The target was an exonuclease domain-containing protein, and the binder was a helical miniprotein of 78 residues.

Target sequence: MSVLSGPCVAIDFETSGYAAHSACAVGLARIEDGRVTDCFYRLLRPPSARVLFTEIHGLTWPMLRDAPSFAQAWPEAGAILCGAHFLLAHNASFDRRVLLACCRAAGLPAPEAPFLCTLKGSRRSLPLPSKKLNLVCEYFGIALKHHNAASDAQACAEVYLRLRGLGVTDAQMRL

Starting binder: DEEELDEAIKAEAKKFGISKKTLKKAKKIAKDDDDIEDKIDELAKEAKNDSVKEIVQIMLMPQKDSDYFKVFKKQIKQ

The site on the target included an aromatic stretch (Y18, F53, F94), acidic residues (D12, E55, D95) and basic ones (R96, R97, K120, K132). The binder faced it with helices 3, 4 and 5 and nearby loops. All structures and outcomes here were computed by a predictive model, and none was tested experimentally. Each candidate was built from the best design so far and compared with it.

The first candidate combined I9L, E37D and P62A. Binder E37, in helix 3, lay against target R97 and L100 and formed a salt bridge with R97, while I9 and P62 made no lasting contact. Predicted binding improved, and all three replacements were kept. The shorter D37 paired with both target R96 and R97, which may have suited this basic patch, although A62 could also have steadied helix 4.

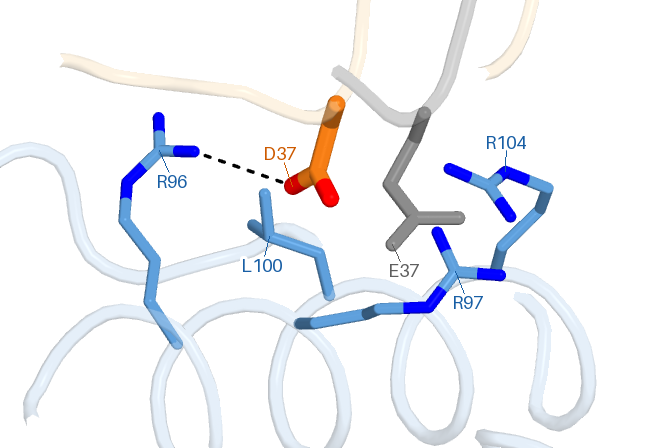
E37D beside target R96, R97, L100 and R104, with the old side chain gray, the new one orange and target residues blue. Each close-up shows one of several predicted models, with close polar atoms joined by dashes; the text follows the consensus of the predictions, so the two can differ.

Next came I58A in helix 4, where the isoleucine rested on target Y18, with F69I and I76V at helix 5 positions off the interface. This set also improved predicted binding and was carried forward. A58 still reached Y18, and binder F72 gained contact with target F53. Smaller side chains may have let the helices settle differently, but no replacement could be credited alone.

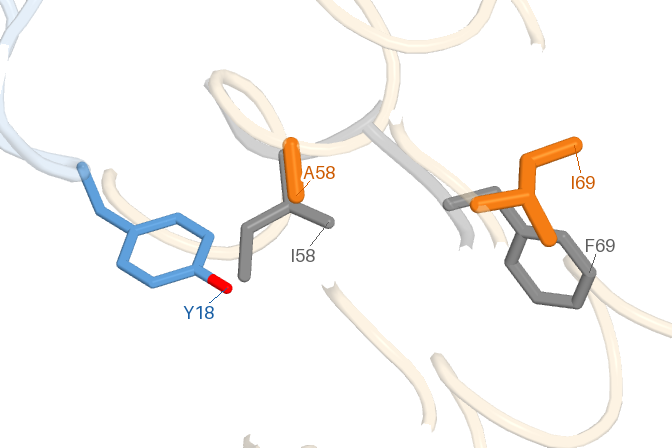
I58A and F69I, with target Y18.

K53L, A58Y and L60F all altered helix 4. K53 grazed target R97, A58 touched Y18, and L60 lay against S93 and F94 while its backbone hydrogen-bonded to N91. Predicted binding was greatly reduced. F60 reached R97 but lost the N91 bond, and binder D35 lost its salt bridge to R96. Two added rings probably crowded a close-fitting surface.

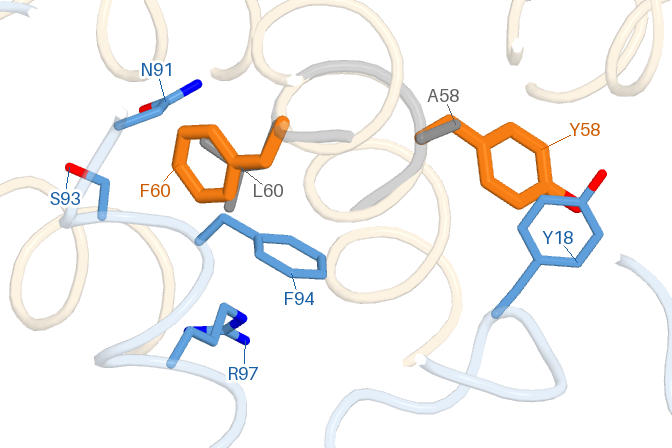
L60F and A58Y near target Y18, N91, S93, F94 and R97.

D37S removed a carboxylate that paired with target R97. Predicted binding was essentially unchanged, so D37 stayed. The serine hydrogen-bonded to target R96 instead, suggesting that this position could do without a charge.

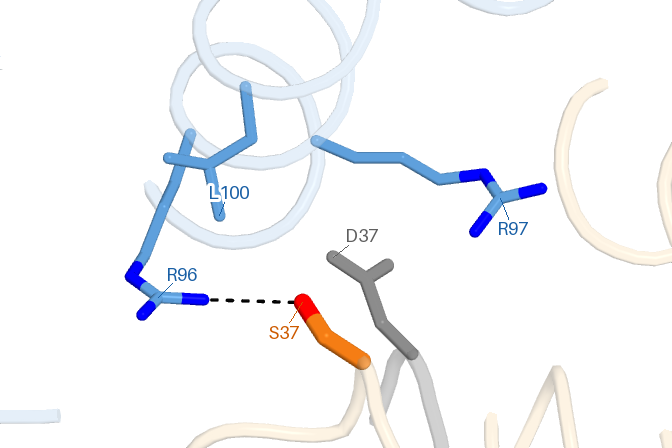
D37S with target R96, R97 and L100.

Q63R lengthened a helix 4 residue that only brushed target N91 and L119. It left predicted binding about the same and was not adopted. The arginine hydrogen-bonded to N91 and S93 but approached target R123, where repulsion may have cancelled the gain.

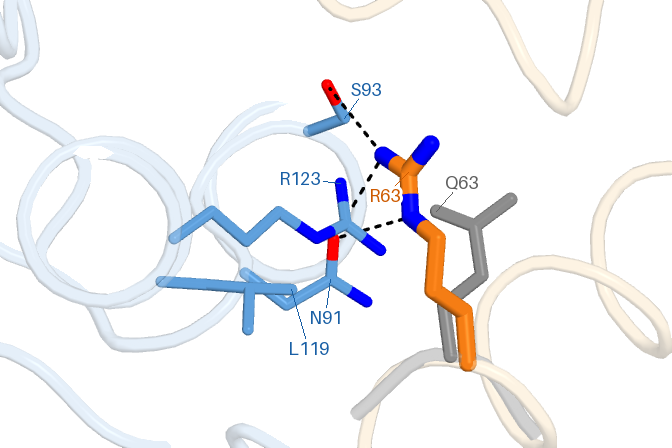
Q63R among target N91, S93, L119 and R123.

Q57M replaced a helix 4 glutamine lying against target Y18, A20 and F94. On its own it improved predicted binding, and it joined the best design so far. Methionine contacted A20, F94 and R97. A flexible nonpolar chain likely suited this largely hydrophobic spot better than an amide, which is costly to shield from water.

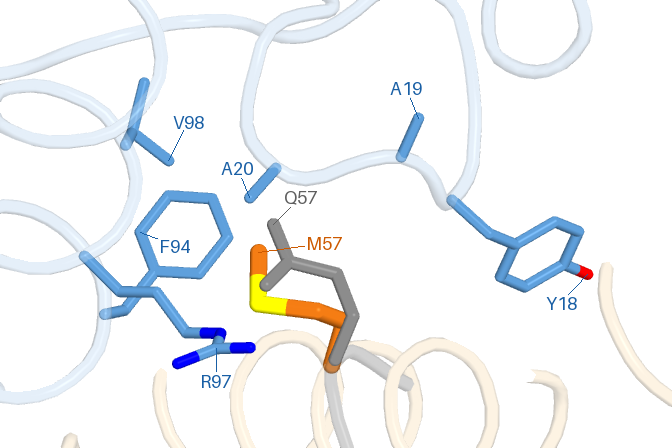
Q57M with target Y18, A19, A20, F94, R97 and V98.

Another candidate carried D35S, A62N and V71I. Loop residue D35 formed a salt bridge with target R96, A62 had no regular partner, and V71 in helix 5 sat against F53, E55 and I56. The result was reduced predicted binding. S35 hydrogen-bonded to R96, the N62 backbone bonded to K132, and I71 kept the valine's neighbors. These contacts did not single out a cause.

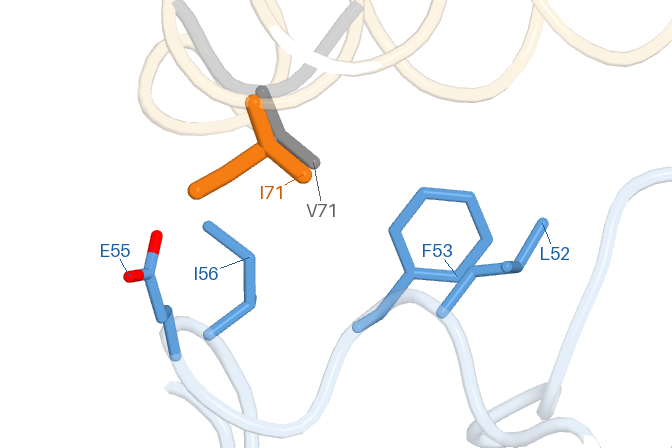
V71I beside target L52, F53, E55 and I56.

D34Y, D35Q and D37W removed three binder aspartates, paired respectively with target K120, R96 and R97. Predicted binding showed little change, and the aspartates were retained. Y34 touched target L175, Q35 lost contact, and W37 lay along R97 while hydrogen-bonding to the backbone of S93. New aromatic contacts may have offset the missing salt bridges.

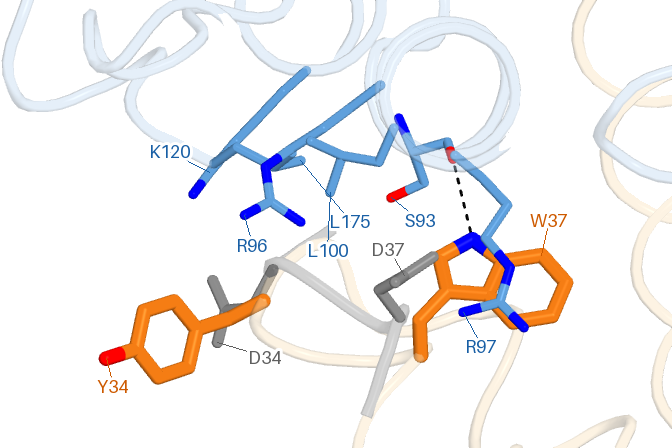
D37W and D34Y with target S93, R96, R97, L100, K120 and L175.

I40L and D41Q in helix 3 were tried with Q78F at the binder's free end. I40 leaned on target R97, and D41 formed a salt bridge with it. Together the replacements reduced predicted binding. L40 scarcely reached R97 and Q41 let go, so a looser hold on that arginine was the likely cause.

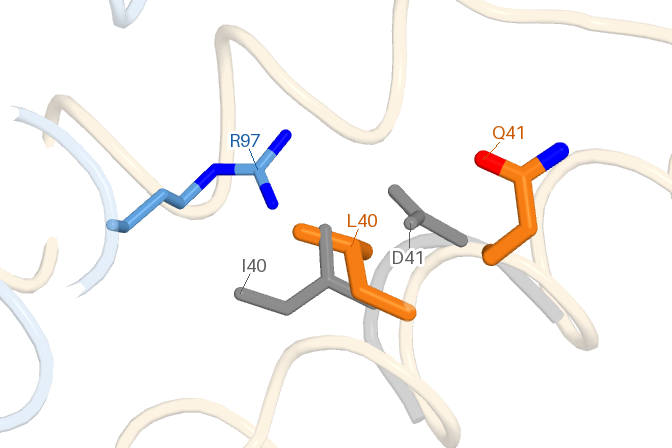
I40L and D41Q beside target R97.

D67P changed a helix 5 residue in faint contact with target I56 and H147. Predicted binding was reduced. Proline did settle against I56, but binder F72 lost target F53 and D37 lay less closely against R97. The rigid ring may have shifted the helix unfavorably.

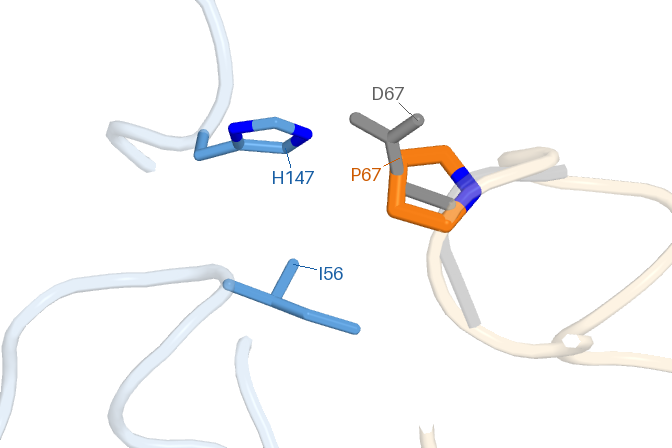
D67P with target I56 and H147.

D41E, L60V and K64R each preserved side-chain character. D41 paired with target R97, L60 covered S93 and F94, and K64 in helix 4 bridged D12 and D95 while touching F94. A large reduction in predicted binding followed. E41 and R64 kept their salt bridges, but V60 lost S93 and binder M57 lost A20. Valine may have filled the space poorly, though the bulkier R64 could also have contributed.

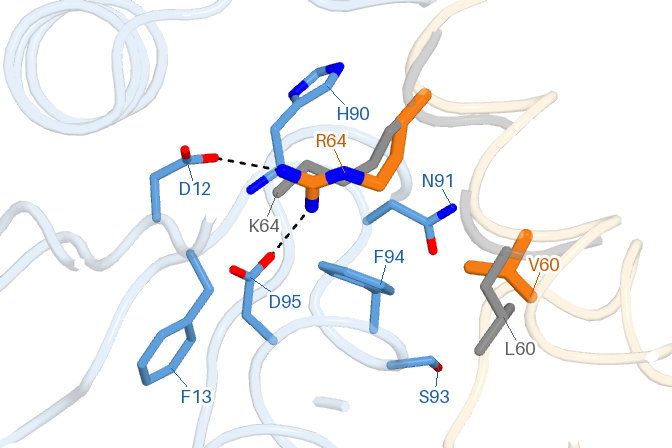
K64R and L60V among target D12, F13, H90, N91, S93, F94 and D95.

In helix 5, Y68T and K70A accompanied a repeat of V71I. Y68 lay on target F53 and I56, V71 touched both as well as E55, and K70 had no stable partner. Predicted binding was much reduced. I71 kept its contacts, but T68 and binder F72 no longer reached F53. Uncovering that ring was a plausible cause, although V71I had now appeared in two unfavorable sets.

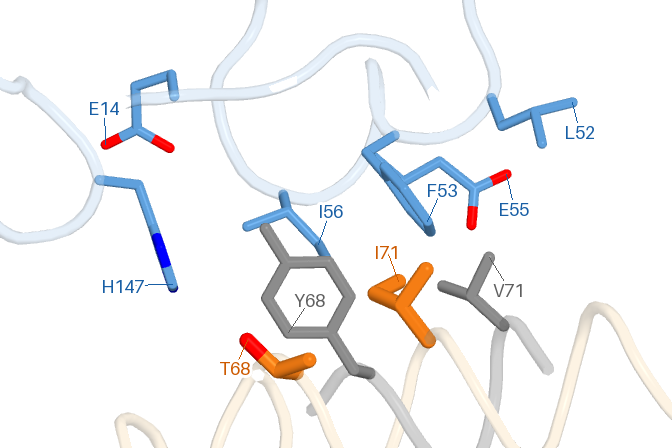
V71I and Y68T with target E14, L52, F53, E55, I56 and H147.

D37N, L60I and Q78E altered the aspartate paired with target R97, the leucine over S93 and F94, and the noncontacting terminus. They sharply reduced predicted binding. N37 still hydrogen-bonded to R97, whereas I60 lost S93 and binder M57 lost A20, just as with V60. Since serine had been tolerated at 37, the likelier problem was a side chain at 60 that branched next to the backbone.

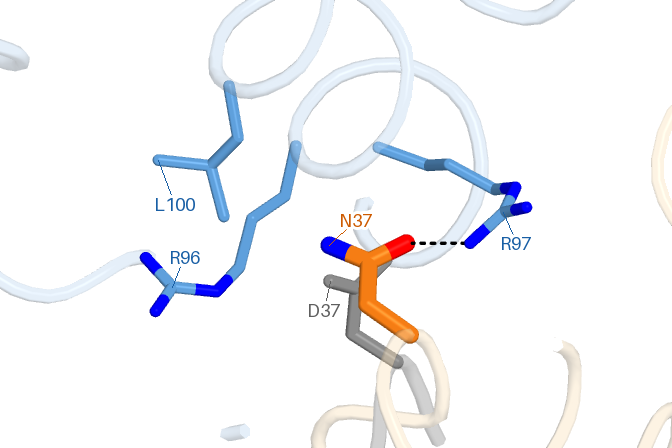
D37N near target R96, R97 and L100.

K53Y alone replaced the lysine that skimmed target R97. Predicted binding was reduced, even with a like charge removed. Tyrosine made little contact itself, and binder D41 lost its salt bridge to R97, suggesting that the ring disturbed the arrangement around that arginine.

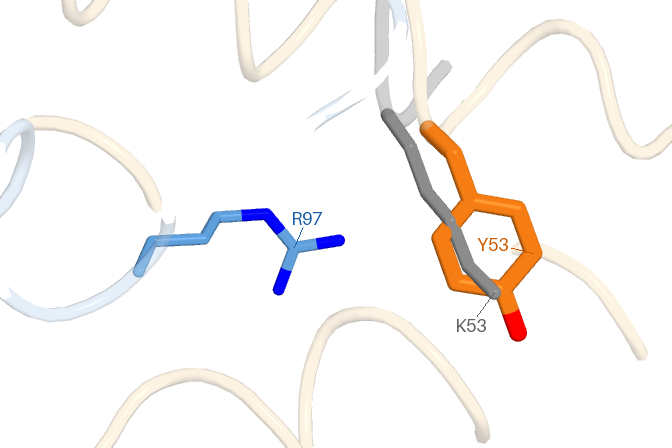
K53Y beside target R97.

E54A shortened a helix 4 glutamate resting on target Y18. With predicted binding effectively unchanged, E54 was kept. Alanine still touched Y18, so the carboxylate apparently added little.

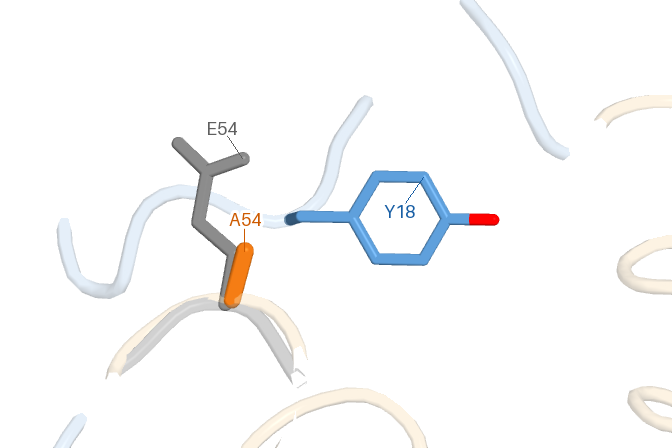
E54A with target Y18.

A11I, in helix 1 away from the target, was combined with S66D and D67A at the start of helix 5. S66 hydrogen-bonded to target K132, and D67 lightly touched I56 and H147. Predicted binding improved, and the three were kept. D66 formed a salt bridge with K132, and A67 nestled against I56. The charge pair probably helped, and alanine may have offered nonpolar contact without proline's rigidity, but their effects were not separated.

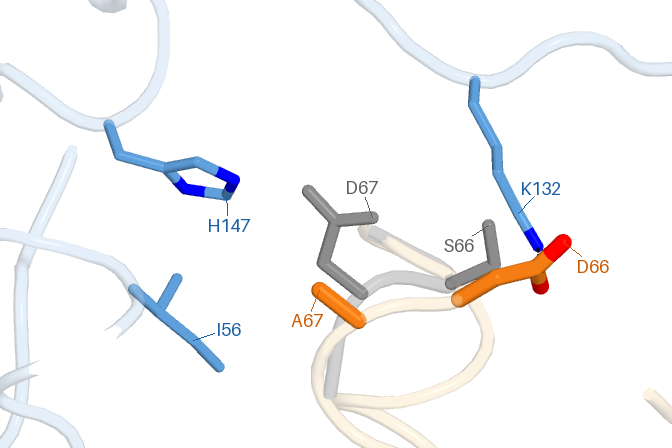
D67A and S66D with target I56, K132 and H147.

That candidate was the best overall, with a confidently modelled interface and predicted binding greatly improved over the start. It carried I9L, A11I, E37D, Q57M, I58A, P62A, S66D, D67A, F69I and I76V.

Final binder: DEEELDEALKIEAKKFGISKKTLKKAKKIAKDDDDIDDKIDELAKEAKNDSVKEIVMAMLMAQKDDAYIKVFKKQVKQ

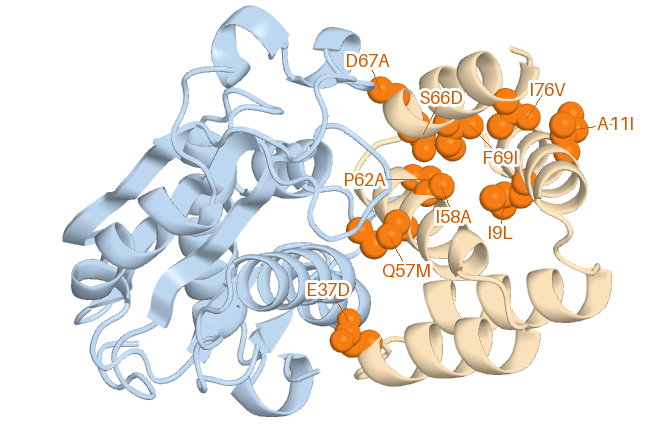
The whole final complex, with the target pale blue, the binder pale orange and side chains that differ from the start as orange spheres.

The predictions favored a closely fitted nonpolar center: binder M57, L60 and M61 around target F94, a small residue at 58 beside Y18, and Y68 and V71 over F53 and I56. Of the gains, only methionine at 57 was shown in isolation. Around this center they favored complementary charges, with binder K64 facing target D12 and D95, D66 facing K132, and D41, alongside I40, holding R97. Binder positions 37, 54 and 63 were more forgiving.

The predictions argued against tyrosine at 53 and proline at 67. On evidence from combined replacements, they also disfavored exchanging L60 for a larger or differently branched residue, enlarging A58 or V71, and giving up the ring at 68.